The binder covers a largely helical face of its target, a secreted protein. This surface is rich in acidic side chains, with aromatic rings and a few arginines set among them.

Target sequence: MRPLLAALSLGLLAACTAKPVPTPASAPAAATCTDPKVEEEWLQHPAGLCGMPDDVRALVDDYDTCVHFAGEEPYDADRRHEIEVAVAQFCTPAPARLAKLMQQYRNDAHISQWLRQYAVQAELQPAD

The starting design, a 71-residue minibinder: SEVDELVEELTKNPEELTSEEVLERIKALDDVVVAVREAGVNIQEPMYKLFRAVKYLKRILKEKQEEEKNQ

In silico complex, binder last:
Amino acid sequence: MRPLLAALSLGLLAACTAKPVPTPASAPAAATCTDPKVEEEWLQHPAGLCGMPDDVRALVDDYDTCVHFAGEEPYDADRRHEIEVAVAQFCTPAPARLAKLMQQYRNDAHISQWLRQYAVQAELQPAD
Amino acid sequence: SEVDELVEELTKNPEELTSEEVLERIKALDDVVVAVREAGVNIQEPMYKLFRAVKYLKRILKEKQEEEKNQ
């Protein structure tokens, strides 16, 4: 006996989605990068983030996530746990990741200067 | 984009909301942050929009809570 799952497709909502949480239904298009306008002190990046390599941008994405979670007062116990996990994942490795990127790009003046500016503006001390 | 629409919806007219309703909007945005982070593809711009929205509503929440204390 084979289940007749083929005809269910009209119920595309079958995933019981939480209304306030969108998940893109299609594969993401090739994303364009736009330097975000950072008006908040805690999200300051040097200009030209979109011109940085993927690994530099990945560090910035992760550390921005760190700052978001680390600066939050939890509103319940589940949120406290989410914050603790995020800090371990995004904050704790960041000094070492920055130091590795600084070493990797030490011969690229543009990227090296950008990383030094980022360390200052984000208050992220590279590890020794 | 879907993040743009959610941010607009969840940040609309927060001054008309109670402190509890503002907090529920913040929780909804936090769930979207987790979902976008898990999607993992060029997440920088949507994450910034979400972070700004959360920070905005948290400022509103603090102002409302202070007003409630002062009566």

All structures and changes in binding described here are computed, and none has been checked by experiment.

In the starting design, Lys58 on the binder's third helix forms a salt bridge with the target's Glu72. Would glutamine in place of Lys58 make binding worse or better?

Prediction: Better, and this becomes the best design so far. Gln58 only grazes Glu72, but the binder shifts. Its Asp30 gains a hydrogen bond to the target's His68 and contact with Phe69, while its Lys27 and Asp30 let go of target Tyr75. Giving up the salt bridge may let the binder settle into a better position.

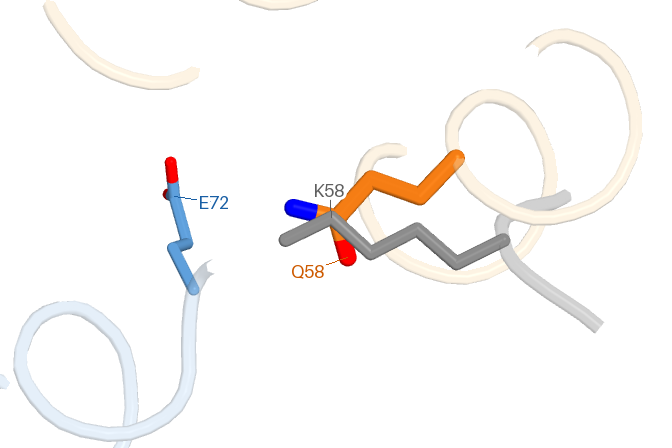
Glutamine (new, orange) in place of Lys58 (old, gray), with the target's Glu72 in blue. The close-ups each come from a single predicted structure, whose polar contacts are dashed; the discussion ignores those that don't recur across predictions.

Asp30, on the binder's second helix, now touches the target's His68 and Phe69, pairs with Arg79 and lies near the like-charged Glu72. Consider valine in place of Asp30. Does it raise, lower or preserve binding?

Prediction: Lowers it sharply. No reliable bound structure emerges. Valine can form neither the hydrogen bond nor the salt bridge, which probably accounts for the loss.

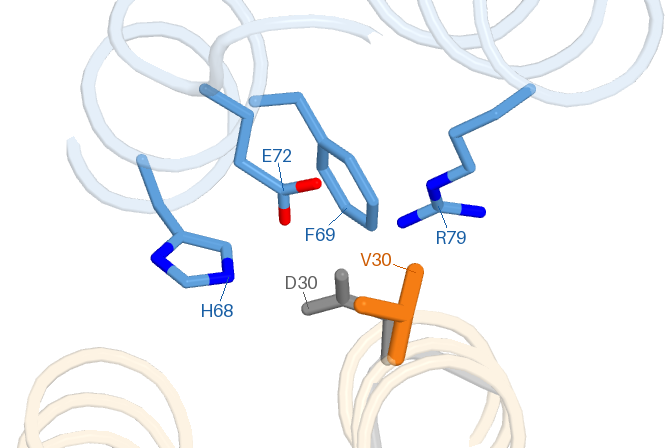
Valine in place of Asp30, overlaid on the earlier pose, with target His68, Phe69, Glu72 and Arg79.

Suppose alanine is introduced in place of Asp30, shortening the side chain that meets the target's His68 and Arg79. Is binding predicted to drop?

Prediction: Yes, steeply, and the binder's placement becomes uncertain. Alanine is small and suits helices, so missing polar contacts are a likelier cause than crowding.

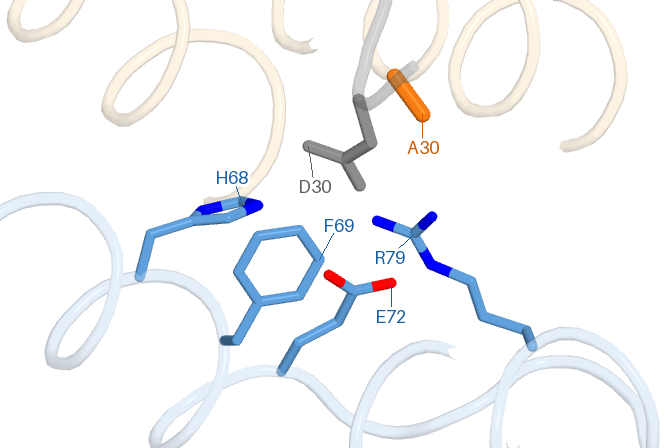
Alanine in place of Asp30, with target His68, Phe69, Glu72 and Arg79.

Val54, on the binder's third helix, rests against the target's His68. Is the interaction likely to be reinforced by lysine in place of Val54?

Prediction: No, it is likely to be badly undermined. There is no dependable pose to inspect, but a long, charged side chain may be a poor substitute for compact packing against the histidine ring.

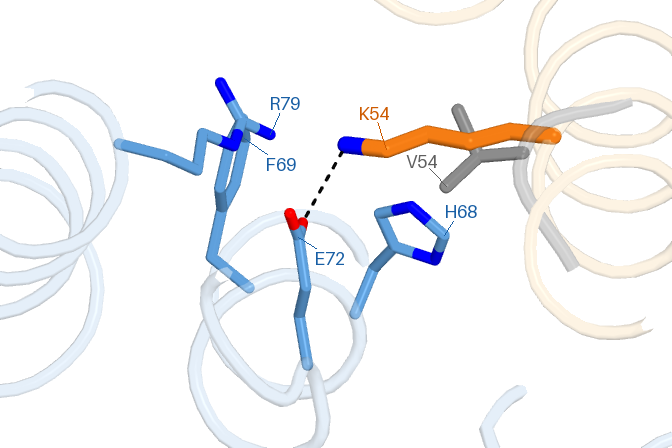
Lysine in place of Val54, with target His68, Phe69, Glu72 and Arg79.

Is binding gained or reduced with histidine in place of Asp30, the binder's link to target His68 and Arg79?

Prediction: Reduced, with no clear bound arrangement. Histidine can form hydrogen bonds, but it is bulkier than aspartate and lacks the negative charge that presumably suits Arg79.

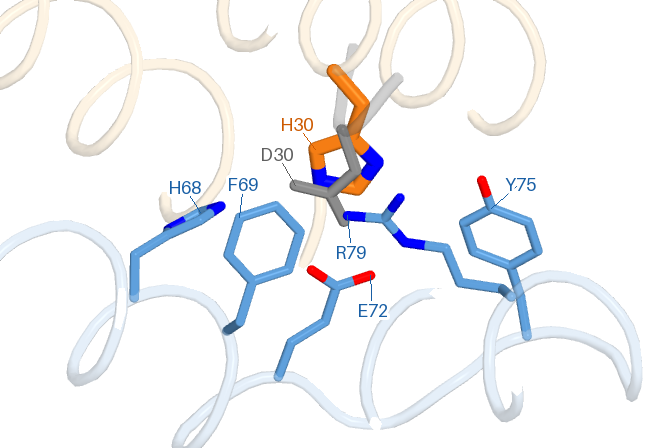
Histidine in place of Asp30, with target His68, Phe69, Glu72, Tyr75 and Arg79.

Phe51, on the binder's third helix, nestles among the target's Leu43, Asp64 and His68. Should you prioritize valine in place of Phe51 when choosing binders to make?

Prediction: No, binding is expected to fall a long way. The complex cannot be modelled with confidence. Valine is probably too short to fill the space the ring occupies.

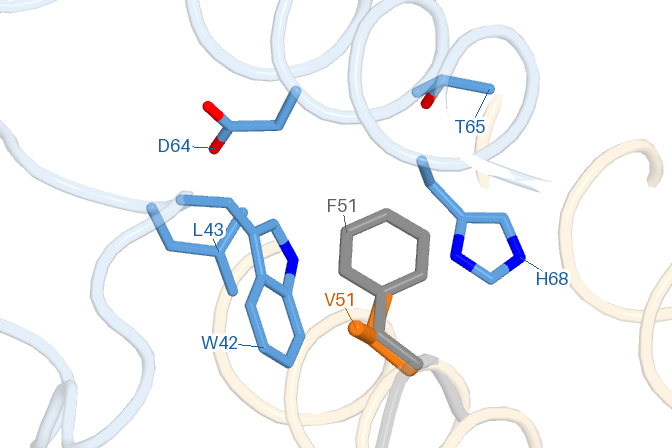
Valine in place of Phe51, overlaid on the earlier pose, with target Trp42, Leu43, Asp64 and His68.

Would leucine in place of Phe51, facing the same target residues, make the design worse or better at binding?

Prediction: Much worse, again without a trustworthy pose. Even a sizeable hydrophobic side chain falls short, which suggests that the reach and flat shape of the aromatic ring matter.

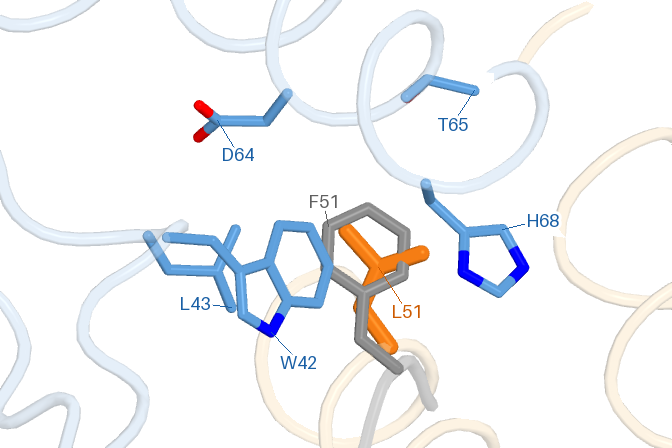
Leucine in place of Phe51, with target Trp42, Leu43, Asp64 and His68.

Consider lysine in place of Asp30, reversing the binder's charge near the target's Glu72 and Arg79. Does binding rise, fall or hold?

Prediction: It falls heavily, and no convincing complex appears. Lysine could in principle pair with Glu72, but losing the aspartate's contacts and bringing a positive charge near Arg79 probably outweigh that.

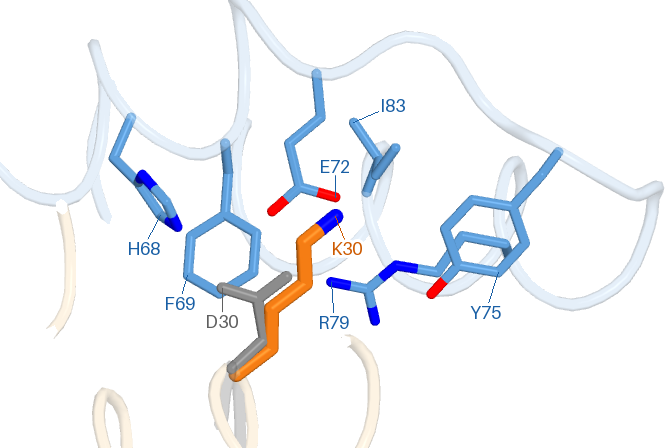
Lysine in place of Asp30, overlaid on the earlier pose, with target His68, Phe69, Glu72 and Arg79.

Ile43, in the loop between the binder's second and third helices, leans on the target's Asp61. With valine in place of Ile43, is binding predicted to drop?

Prediction: No, it is predicted to rise greatly, and Val43 joins Gln58 in the best design so far. Valine hardly reaches Asp61. The binder's Arg37 moves from target Thr65 to Asp61, and its Phe51 picks up Thr65. Trimming the loop residue may give these neighbours room to fit better.

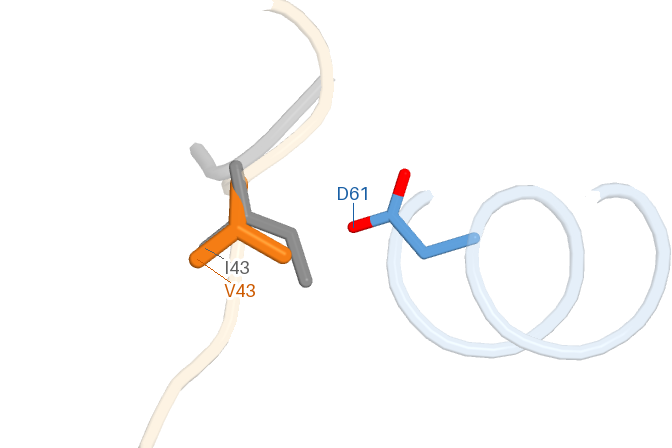
Valine in place of Ile43, with target Asp61.

The binder's Gln65, late in the third helix, lies against the target's Tyr75. Is valine in place of Gln65 likely to reinforce the interaction?

Prediction: No, it is likely to weaken it severely. Val65 has no lasting contact with the target, and the binder shifts, parting its Val34 from target Phe69 and its Arg37 from target Asp61. The contacts alone do not clearly explain so large a loss, though valine's low preference for helices may contribute.

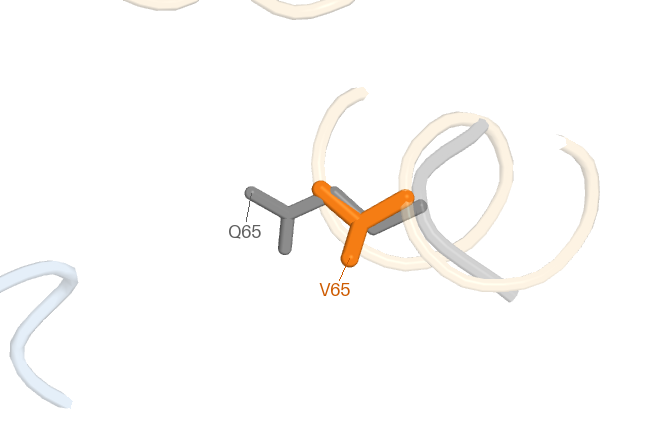
Valine in place of Gln65, with the old binder overlaid on the new pose and no target residue near enough to draw.

The binder's Asp30 still bonds to target His68 and Arg79. Is binding gained or reduced with glutamate in place of Asp30?

Prediction: Greatly reduced. Glu30 keeps both the hydrogen bond and the salt bridge, but the binder's Lys27 comes off target Arg79 and its Gln65 off target Tyr75. Charge alone seems insufficient here, and the extra methylene may disturb the surrounding fit.

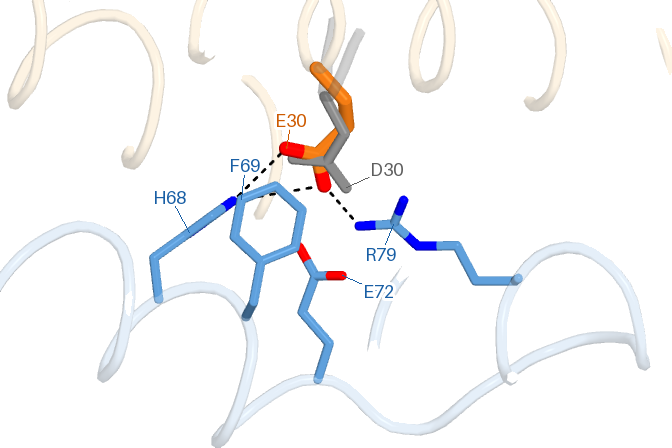
Glutamate in place of Asp30, with target His68, Phe69, Glu72 and Arg79.

Gln44, at the start of the binder's third helix, brushes a target patch that includes Arg57 and Asp61. Does glutamate in place of Gln44 deserve priority?

Prediction: No, computed binding falls sharply. Glu44 forms a salt bridge with Arg57 but also presses against the negative Asp61. The binder shifts, and its Asp30 and Val33 lose target Phe69. Repulsion plausibly costs more than the new pairing returns.

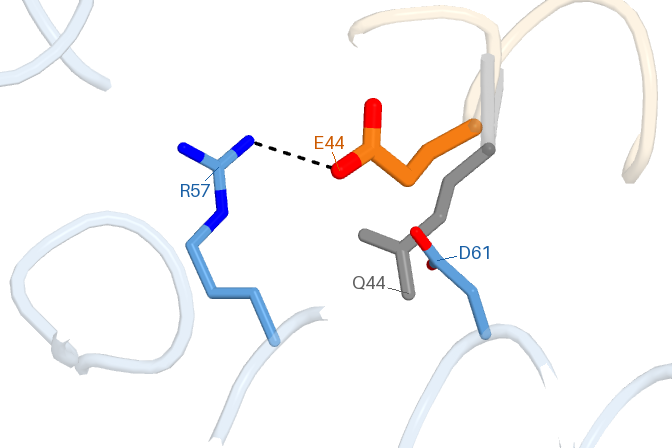
Glutamate in place of Gln44, with the old binder overlaid on the new pose beside target Arg57 and Asp61.

Tyr48, on the binder's third helix, contacts the target's Val38 and Leu43 and hydrogen-bonds to Asp64. Would phenylalanine in place of Tyr48 make binding worse or better?

Prediction: Far worse. In a shifted pose, the ring meets target Pro36, Glu40 and Leu43, but the bond to Asp64 is gone. The two side chains differ only by a hydroxyl, so that group probably helps anchor the helix.

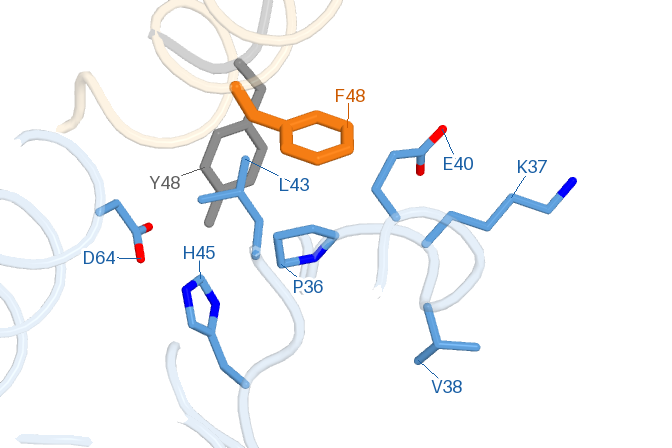
Phenylalanine in place of Tyr48, with target residues including Pro36, Val38, Glu40, Leu43 and Asp64.

The binder's loop residue Asn42 hydrogen-bonds to target Arg57 and has a backbone hydrogen bond with Asp61. Consider aspartate in place of Asn42. Does it raise, lower or preserve binding?

Prediction: Lowers it. Asp42 keeps the backbone bond and forms a salt bridge with Arg57, but its charge sits close to Asp61. That repulsion may drive the accompanying shift, in which the binder's Asp30 leaves target His68 and Phe69 for Tyr75.

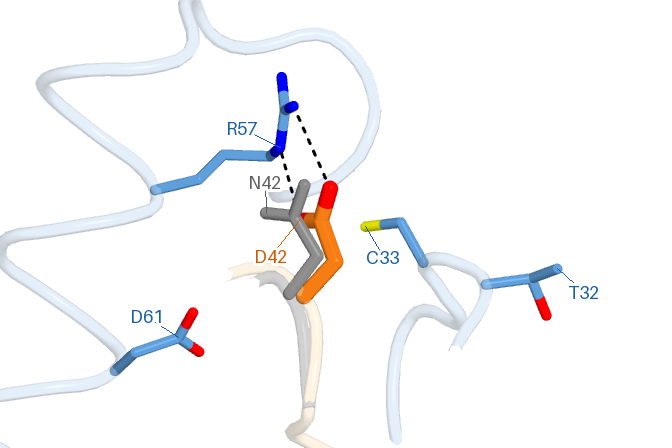
Aspartate in place of Asn42, with the old binder overlaid on the new pose beside target Arg57 and Asp61.

Assume alanine is put in place of Val54, where the binder meets the target's His68. Is binding predicted to drop?

Prediction: Yes, by a wide margin. Ala54 scarcely reaches His68, the pose changes, and the binder's Asp30 loses both His68 and Phe69. Valine seems to supply the amount of bulk that supports this region.

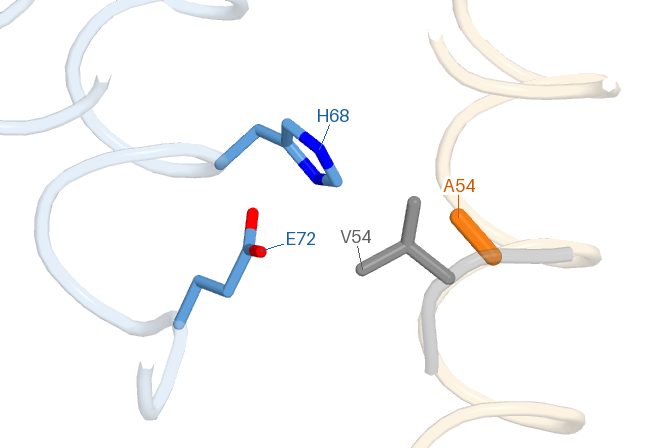
Alanine in place of Val54, with target His68 and Glu72.

Leu23, on the binder's second helix, sits against the target's Tyr75. Is the interaction likely to be reinforced by alanine in place of Leu23?

Prediction: Yes, likely reinforced, and Ala23 is carried into the best design so far. It still touches Tyr75 and adds a backbone hydrogen bond to it. The binder's Lys27 trades packing against target Arg79 for a salt bridge with Glu82, while its Gln65 eases off Tyr75. The smaller side chain may let the tyrosine approach the helix backbone.

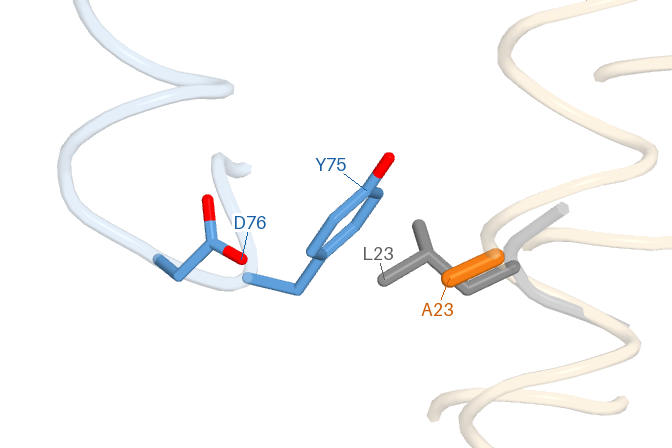
Alanine in place of Leu23, with target Tyr75 and Asp76.

The binder's Gln65 now only skims target Tyr75. Is binding gained or reduced with tryptophan in place of Gln65?

Prediction: Neither; it is about the same, so glutamine stays. Trp65 does pack against Tyr75, but extra contact at this spot apparently adds little.

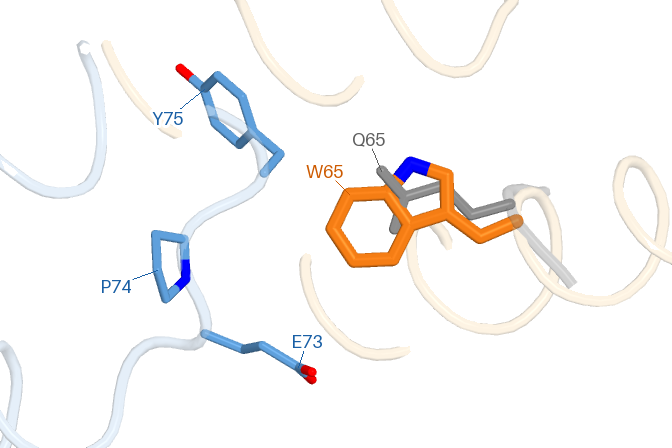
Tryptophan in place of Gln65, with target Glu73, Pro74 and Tyr75.

Should you prioritize phenylalanine in place of Gln65, at that same light contact with the target's Tyr75?

Prediction: There is no particular reason to, as modelled binding is about level, and the mutation is not kept. Phe65 rests on Tyr75. The binder's Arg37 swaps packing against target Asp62 for Thr65, and its Val41 loses target Asp54, so small gains and losses may cancel.

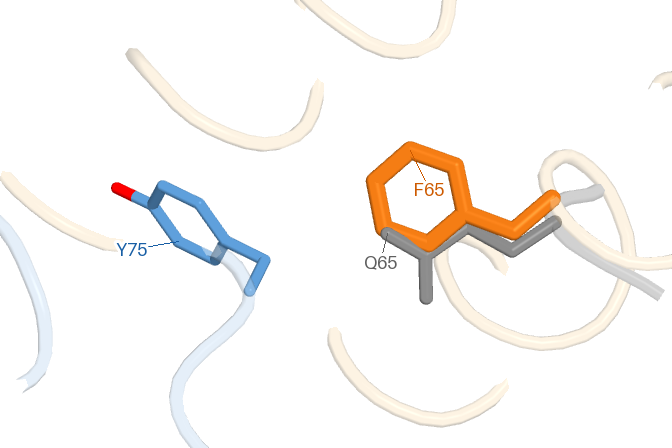
Phenylalanine in place of Gln65, with target Tyr75.

The best design overall carries alanine in place of Leu23, valine in place of Ile43 and glutamine in place of Lys58. It is predicted to bind far better than the starting design, with a confidently modelled interface.

Its sequence: SEVDELVEELTKNPEELTSEEVAERIKALDDVVVAVREAGVNVQEPMYKLFRAVKYLQRILKEKQEEEKNQ

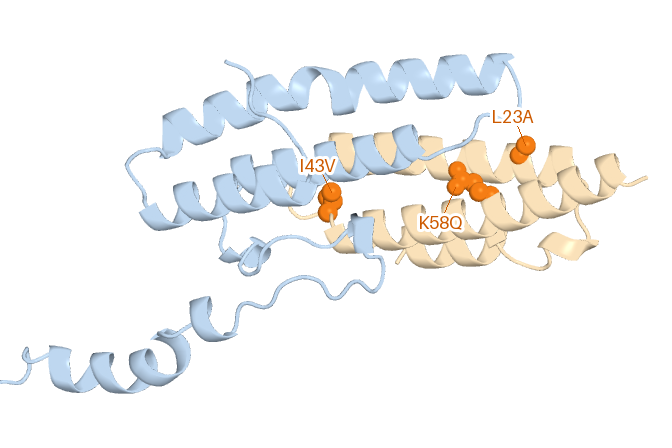
The whole final complex, with the target pale blue, the binder pale orange and the side chains that differ from the start as orange spheres.

What does this target want? The predictions favor a close fit around its His68, supplied by the binder's Asp30, Phe51 and Val54. Position 30 calls for a short acid that also pairs with target Arg79, position 51 for an aromatic ring, and position 54 for a compact, branched hydrophobic group. At binder position 48, they favor tyrosine, whose hydroxyl can reach target Asp64. In the final model, salt bridges also join binder Lys27, Arg37 and Arg52 to target Glu82, Asp62 and Glu40, respectively, though no mutation tests them directly.

Elsewhere, the predictions favor smaller side chains at binder positions 23 and 43, and neutral amides at 42, 44 and 58. Gln58 ends up hydrogen-bonded to target Glu72 without needing a charge. Binder position 65 tolerates glutamine or an aromatic residue, while valine is disfavored. Above all, the predictions argue against disturbing the residues around the target's His68 and Asp64, even conservatively, and against reaching for its Arg57 with an acid that also lands beside Asp61.